Q: A methionine on one helix of the target, a Bacillaceae response regulator, lies beneath an 87-residue minibinder.

The target: MSTEPCVYVIEEEPAHSMLLSYHIEKLGFKVKQFESATAFFSSSPSAVHYVIASDNLSDMDNLTFCTKIKDTYHQAQLLITTTSTKGKTCTSCQDINHIYKPFSIQTLYEVVSNTFKIPVTK

The starting binder: SEEEELMEEYRDDIALLLERVLREGKKEGFSKKEVLKVFSPKVAFWFVLWFKAFHGDGGPTIDPEDEEFQEMIDIVLDVLEKKKKKQ

Predicted starting complex, target first:
Amino acid sequence: MSTEPCVYVIEEEPAHSMLLSYHIEKLGFKVKQFESATAFFSSSPSAVHYVIASDNLSDMDNLTFCTKIKDTYHQAQLLITTTSTKGKTCTSCQDINHIYKPFSIQTLYEVVSNTFKIPVTK
Amino acid sequence: SEEEELMEEYRDDIALLLERVLREGKKEGFSKKEVLKVFSPKVAFWFVLWFKAFHGDGGPTIDPEDEEFQEMIDIVLDVLEKKKKKQ
């Protein structure tokens, strides 16, 4: 096993994408960033295991996005970022973890570790 | 809009962050134009919002010696370096 884990970050807000990608890289992941759901799916990556995506993408609603990820990359672990404490994202996708923006680095470490089931102590 | 109102409310903090990023970028050899392409006032606004959230209800006036403030500068410099290598 010689490959570094890669996290796909789908976020159209530049500041949020920069902040997420920086901290995820510090945890030891490779990061690939996409500004839209369409850009991500058009890239047709061959293996997708770890995804962090905004629940507020302008080109695809969250329910559709989550369903498509699970249908296309059924093994992928998905973490959804949201700004709403009462908002509903994908309730029919029972296995999906959420994290609320803005979040501390400590919260990010805990949620990523739990969601992706990978040690993040490095 | 609410965004515009918050940008006005935090304009001094946004200006401080922009000024420090421009200063540190110049030390690393990046022009003002190069920095602003990556770190616009709107991007700086979101960074300030994130900083304030870490420090509670609206947060204190930004202390330039704060480690999280310094980390924000480092984030921007990292992005600039990556774009330079990609070109």
């Amino acid at each position: 096993m010689s490959t570094e884990p890669c996290v796909y970050v789908i976020e159209e807000e530049p500041a949020h994408s920069m902040l997420l990608s920086y901290h995820i890289e510090k945890l030891g992941f490779k990061v690939k960033q996409f500004e839209s759901a369409t850009a991500f799916f058009s890239s047709s990556p061959s293996a997708v295991h770890y995804v962090i995506a905004s629940d507020n993408l302008s080109d695809m609603d969250n329910l559709t996005f989550c369903t498509k990820i699970k249908d296309t990359y059924h093994q992928a672990q998905l973490l959804i970022t949201t700004t709403s404490t009462k908002g509903k994202t994908c309730t029919s996708c029972q296995d999906i973890n959420h994290i609320y923006k803005p979040f501390s680095i400590q919260t990010l470490y805990e949620v990523v570790s739990n969601t992706f089931k990978i040690p993040v102590t490095k | 809009s609410e965004e515009e109102e918050l940008m006005e409310e935090y304009r001094d903090d946004i200006a401080l962050l922009l000024e420090r990023v421009l200063r540190e970028g110049k030390k690393e050899g990046f022009s003002k134009k190069e920095v602003l392409k990556v770190f616009s006032p709107k991007v700086a606004f979101w960074f300030v919002l994130w900083f304030k959230a870490f420090h509670g209800d609206g947060g204190p006036t930004i202390d330039p010696e704060d480690e999280e403030f310094q980390e924000m500068i480092d984030i921007v410099l990292d992005v600039l370096e990556k774009k330079k290598k990609k070109q």

How do they meet?

A: All structures and binding outcomes here are computed, not measured. That methionine is the target's M18. The binder's helix 3 runs from it to the target's K101–S104 loop, while helix 4 crosses the target's Y22 and E25. Each step makes swaps in the parent sequence, the best binder so far.

Q: Would you keep S40P+W46H+A53G or drop it?

A: Keep it as the parent sequence; predicted binding improves greatly. On helix 3, W46 lay against the target's A15 and H16, whereas the smaller, polar H46 hydrogen-bonds to the target's E13. G53 mostly withdraws from the target's P102, and loop position 40 has no steady contact. New contacts with the target's P14, L19 and H23 suggest closer seating, though no swap earns the credit alone.

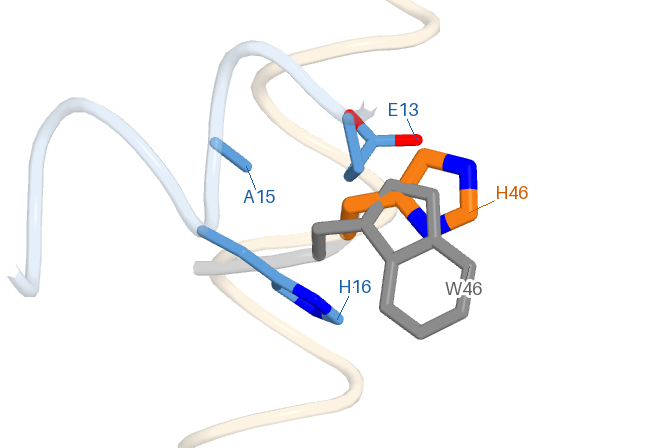
W46H beside the target's E13, A15 and H16, with the old side chain gray, the new one orange and target residues blue. Dashes in these pictures mark polar contacts in a single prediction; the text follows the consensus of the predictions, so the two can differ.

Q: Does E8R+V79Q damage binding?

A: No; predicted binding improves, and this becomes the parent sequence. On helix 4, Q79 keeps valine's contact with the target's M18, and its amide adds a hydrogen bond to the target's Q33. That plausibly helps, since position 8 makes no lasting contact.

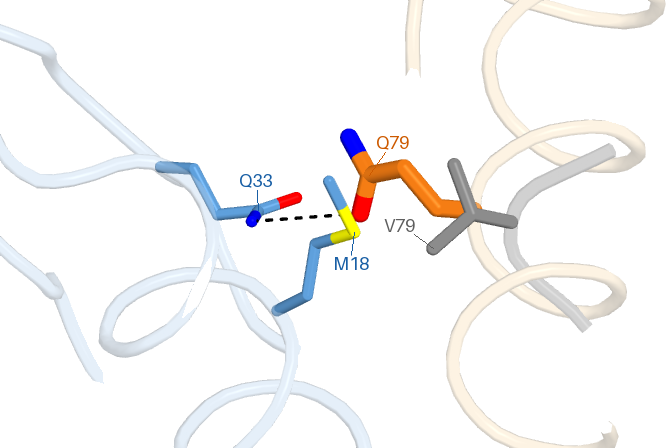
V79Q with the target's M18 and Q33.

Q: What happens with W50M+D74E+I75V?

A: Predicted binding decreases. The broad ring of W50, on helix 3, spans the target's H16, L19 and K101–F103; methionine reaches only A15 and H16. The helix 4 swaps keep their partners, so the lost span is the likeliest cause.

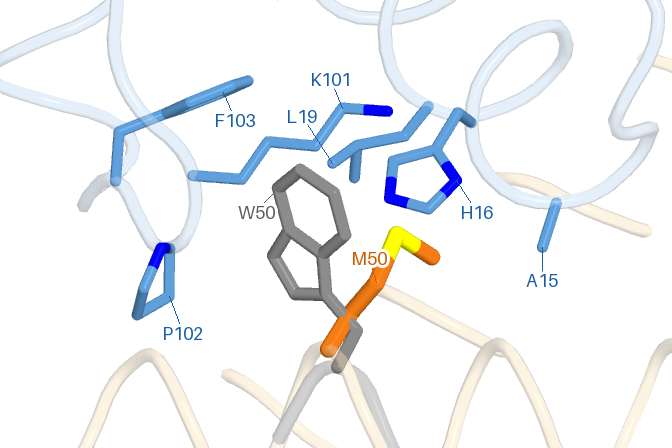
W50M amid the target's A15, H16, L19 and K101–F103.

Q: Does V43A+H46R favour binding or disfavour it?

A: The prediction strongly disfavours it. V43, on helix 3, covered the target's P14 and A15; alanine only grazes A15. R46 forms a salt bridge with the target's E13, but the binder's W50 slips off K101 and P102. The charge pair apparently cannot offset the poorer fit.

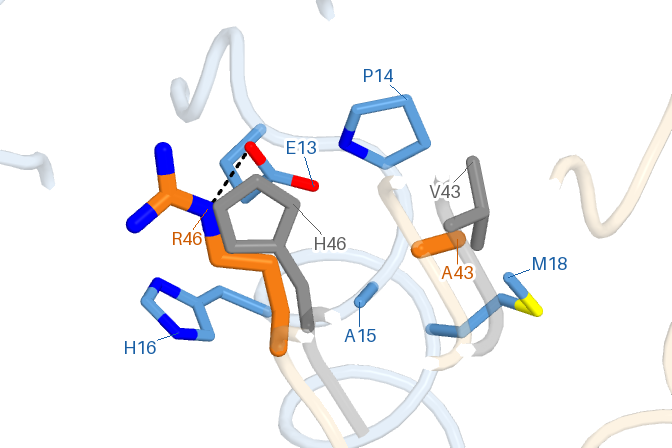
H46R and V43A near the target's E13, P14 and A15.

Q: Is I75L+V76L an improvement or a regression?

A: A large predicted regression. I75 fitted against the target's M18, L19 and Y22, while V76 just brushed M18. The leucines may fit poorly, but the variant cannot be placed reliably, so contacts give no explanation.

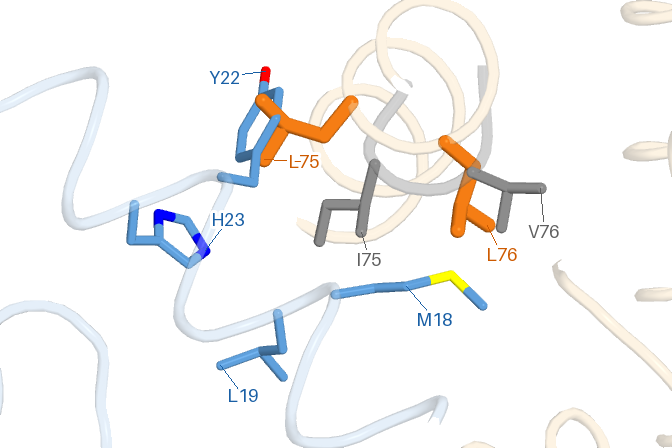
I75L and V76L, laid onto the earlier design's pose, by the target's M18, L19 and Y22.

Q: Keep or drop F54W+I75L+V76L?

A: Drop it; predicted binding suffers badly. F54, on helix 3, rested on the target's P102–S104, but the new placement is again uncertain. The leucine pair fares badly without F54W too, so this says little about tryptophan.

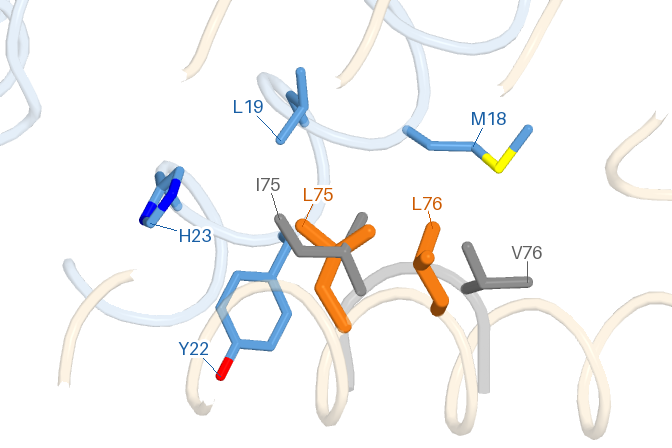
I75L and V76L near the target's M18, L19 and Y22.

Q: Assess whether F47S+W50N damages binding.

A: It does, severely, in the prediction. These helix 3 rings covered the target's A15, M18, L19 and loop. The small polar replacements make backbone hydrogen bonds with the target's H16 and K101 in a different pose, probably poor compensation for the buried nonpolar surface.

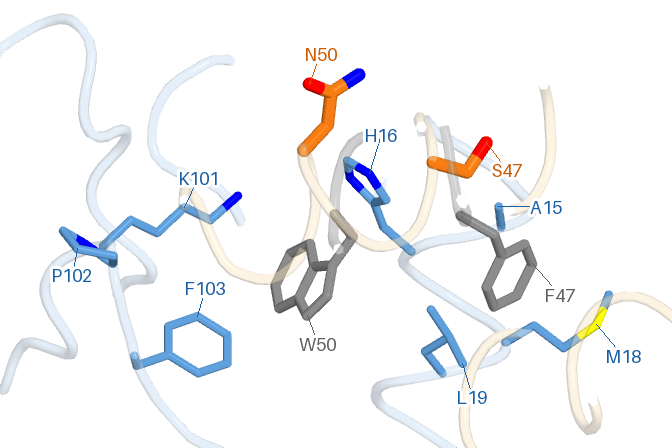
W50N and F47S with the target's A15, H16, M18, L19 and K101.

Q: If F47L+G53V goes in, what happens?

A: Predicted binding stays put, and so does the parent sequence. L47 gives up phenylalanine's hold on the target's M18 and merely skims A15 and L19. V53 meets the target's P102 more fully, and the binder's F39 reaches M18, so gains may balance losses.

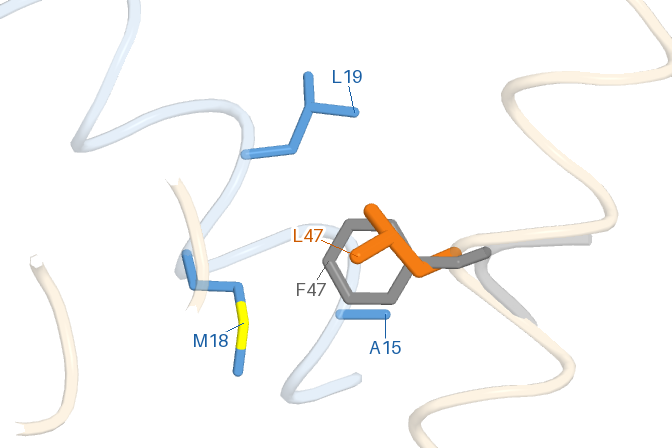
F47L beside the target's A15, M18 and L19.

Q: Is E71M+K82R favourable or unfavourable?

A: Neither, the prediction suggests. On helix 4, M71 keeps the target's H23 and trades Y22 for I105. R82, still positive, retains the salt bridge to the target's E25 and moves its hydrogen bond from S21 to Q33. These look like even exchanges.

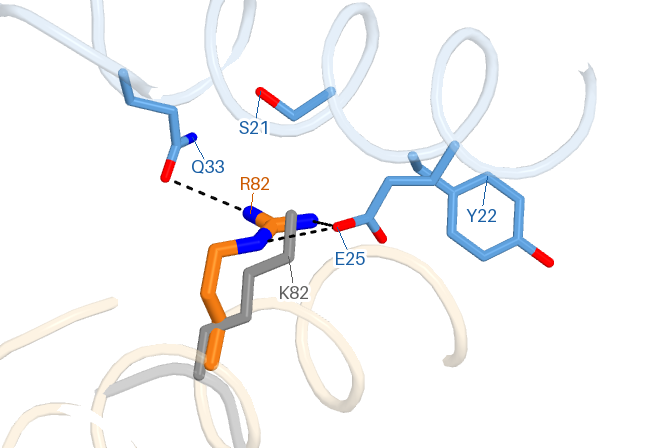
K82R among the target's S21, Y22, E25 and Q33.

Q: Does V38M+D74Y improve on the parent sequence?

A: No, it is a large predicted regression. M38, on helix 2, touches the target's M18 as valine did, but Y74 loses aspartate's contact with the target's Y22. The binder's K82 also loses its bond to S21. Either larger side chain might disturb the fit.

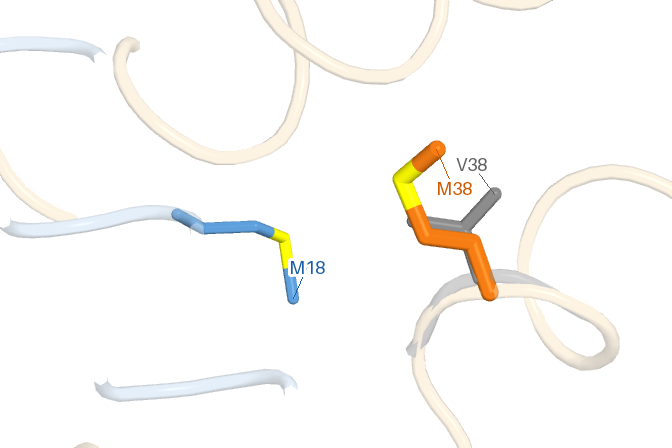
V38M against the target's M18.

Q: Would you keep V38F+H46Y?

A: No; predicted binding falls sharply. F38 still meets the target's M18, and Y46 touches the target's E13 without histidine's hydrogen bond. The binder's W50 loses K101 and P102, and its D74 loses Y22, suggesting that added bulk unsettles the interface.

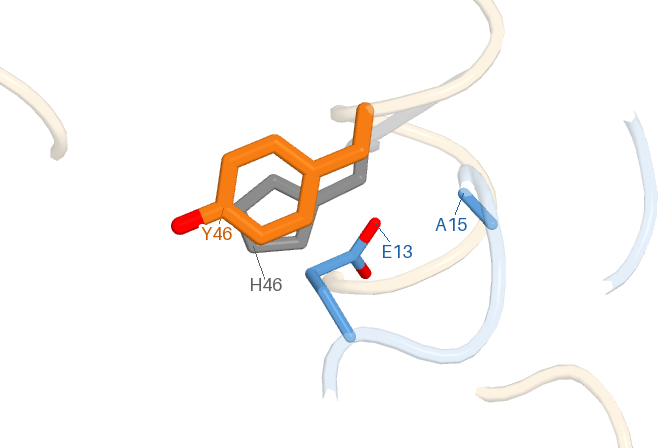
H46Y near the target's E13 and A15.

Q: Does V38E+H46K+W50Y harm binding?

A: Yes, predicted binding suffers. Charged E38 scarcely reaches the target's nonpolar M18, and K46 touches the target's E13 without a hydrogen bond. Y50 keeps the target's H16 and L19 but misses the loop. Any of these could contribute.

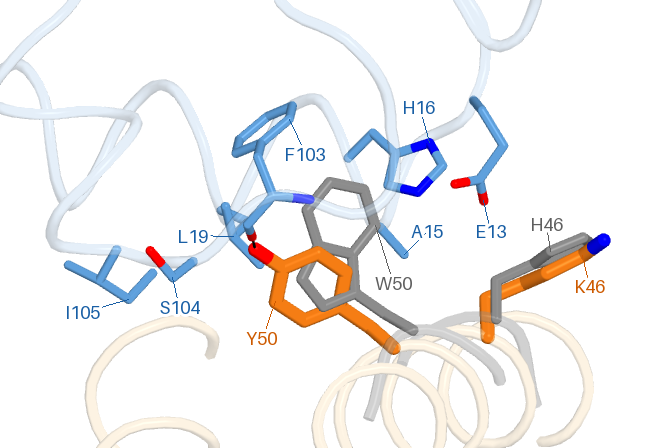
W50Y and H46K with the target's E13, H16, L19 and F103.

Q: What follows from E71Y+I75E?

A: Predicted binding decreases steeply, and the pose shifts. Y71 moves from the target's H23 toward M18, while E75 keeps M18 but loses L19 and Y22. Burying a charge on this nonpolar patch is probably costly, despite new polar bonds elsewhere.

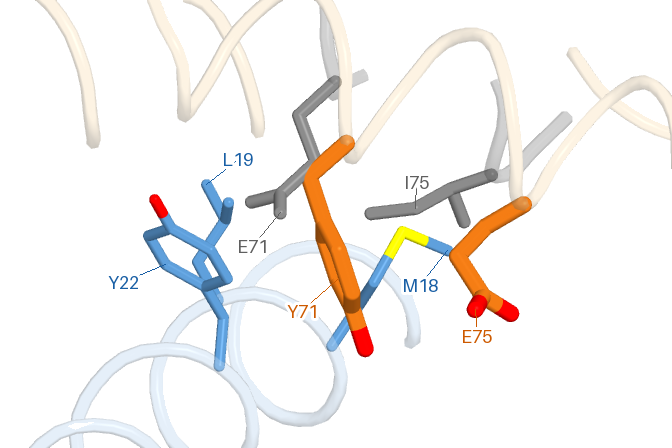
E71Y and I75E by the target's M18, L19 and Y22, with the old binder laid onto the new pose.

Q: Does H46Y+F54L favour binding?

A: It seems neutral in the prediction, so the parent sequence stays. Y46 again lacks the hydrogen bond to the target's E13; L54 holds the target's P102 and F103 but not S104. That bond therefore looks dispensable, casting suspicion on V38F in the earlier pairing.

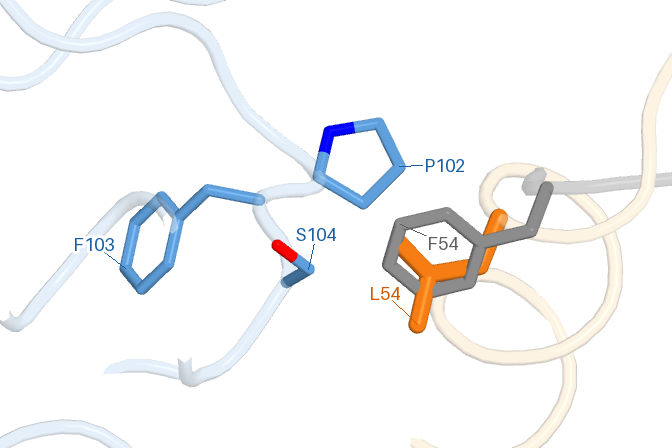
F54L against the target's P102, F103 and S104.

Q: Is F54M+D78N a gain or a regression?

A: A predicted gain, and the new parent sequence. Flexible M54 preserves phenylalanine's contacts with the target's P102–S104. On helix 4, D78 sat near the target's equally negative E25; neutral N78 hydrogen-bonds to it and still touches Y22. The binder's K82 also gains a bond to the target's Q33. Relieved repulsion is the likely benefit, though the swaps come together.

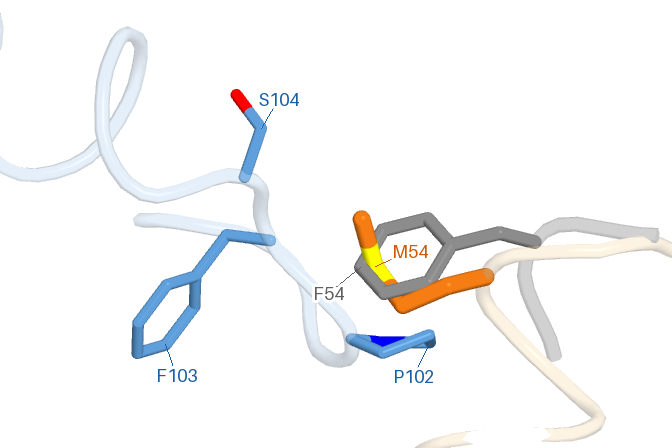
F54M along the target's P102, F103 and S104.

Q: Keep R20S+W50L+E71D, or drop it?

A: Drop it; predicted binding weakens. L50 reaches only the target's A15 and H16, and the binder's M54 slides from P102–S104 to I105. The shorter D71 loses the target's Y22 and H23, so both regions seem to loosen. Position 20, on helix 1, has no stable contact.

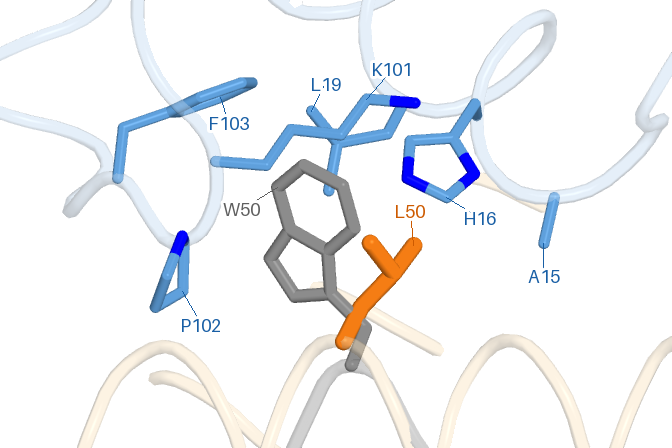
W50L amid the target's A15, H16, L19 and K101–F103.

Q: Assess whether H46N+F47N+D74E hurts binding.

A: It does; predicted binding is far poorer. The original residues touched the target's E13, A15, M18 and Y22. Losing F47's nonpolar ring may matter, but with no trustworthy pose the cause stays open.

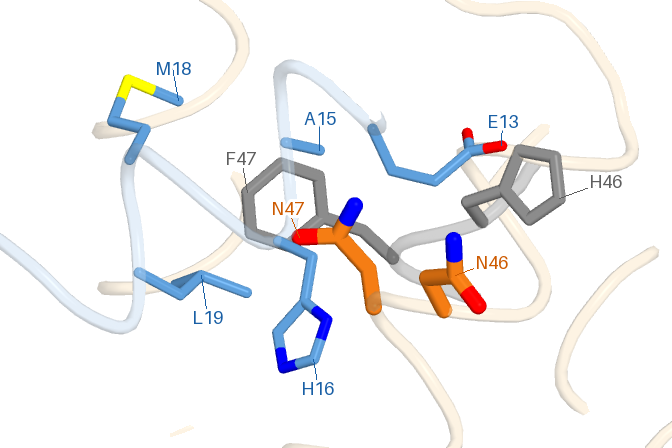
F47N and H46N near the target's E13, A15 and M18.

Q: What happens to binding with W50L+I75V?

A: It is expected to decrease. V75 retains isoleucine's partners, but L50 loses the target's L19 and loop, and the binder's M54 leaves P102 and F103. Leucine seems too small to span the gap.

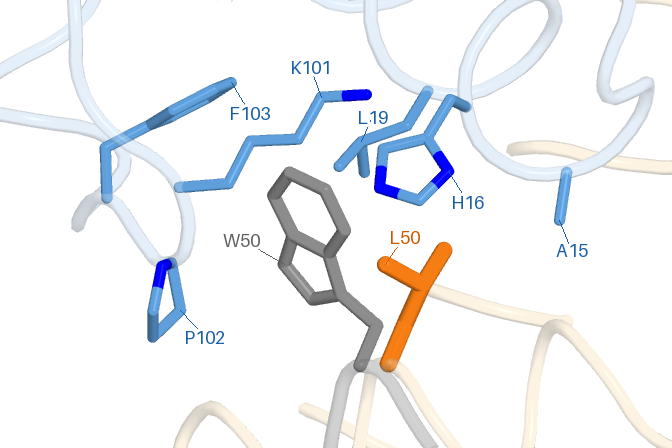
W50L with the target's A15, H16, L19 and K101–F103.

Q: Does W50L+D74E favour or disfavour binding?

A: The prediction disfavours it. E74 still meets the target's Y22, and L50 keeps L19 this time, yet binder positions 50 and 54 both lose the K101–S104 loop. That recurring loss points to tryptophan as the anchor, although it is never swapped alone.

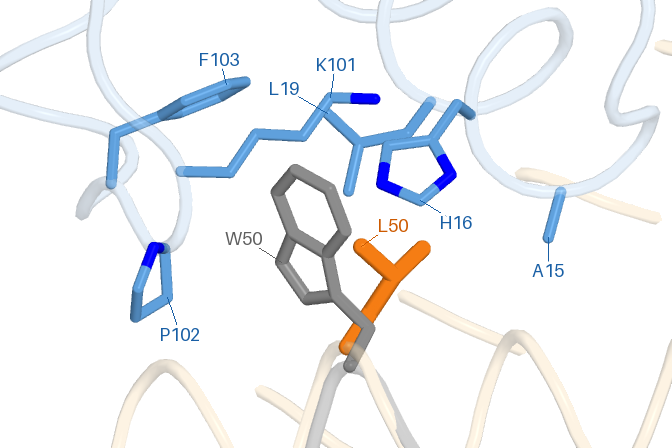
W50L beside the target's A15, H16, L19 and K101–F103.

Q: Which design comes out best?

A: The one carrying E8R+S40P+W46H+A53G+F54M+D78N+V79Q. It is predicted to bind far better than the start, with a confidently modelled interface.

Its sequence: SEEEELMREYRDDIALLLERVLREGKKEGFSKKEVLKVFPPKVAFHFVLWFKGMHGDGGPTIDPEDEEFQEMIDIVLNQLEKKKKKQ

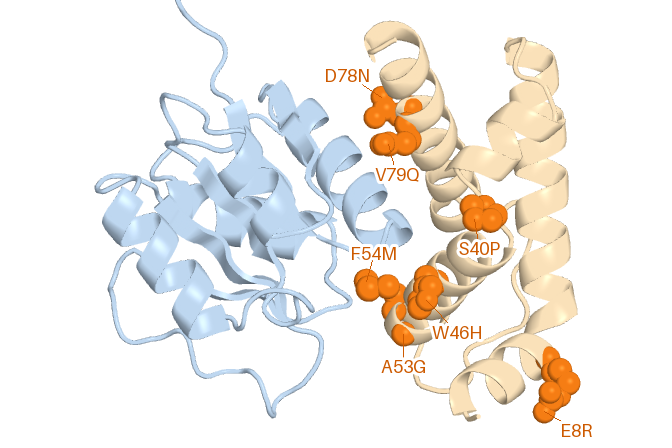
The whole final complex, with the target pale blue, the binder pale orange and side chains that differ from the start as orange spheres.

Q: What does this target want from a binder?

A: The predictions favour a nonpolar core. Binder W50 bridges the target's H16 and L19 to its loop, with methionine or another nonpolar residue at 54 alongside. V38, V43, F47 and I75 cover the target's P14, A15, M18, L19 and Y22.

Around that core, they favour complementary polar groups: binder H46 by the target's E13, Q79 by Q33, and neutral N78 with a positive residue at 82 by E25. They argue against shrinking binder positions 43 or 50, enlarging 38, putting small polar residues at 47, a charge at 75, an acid at 78, or leucines at both 75 and 76. Since these swaps come in groups, each preference remains an inference.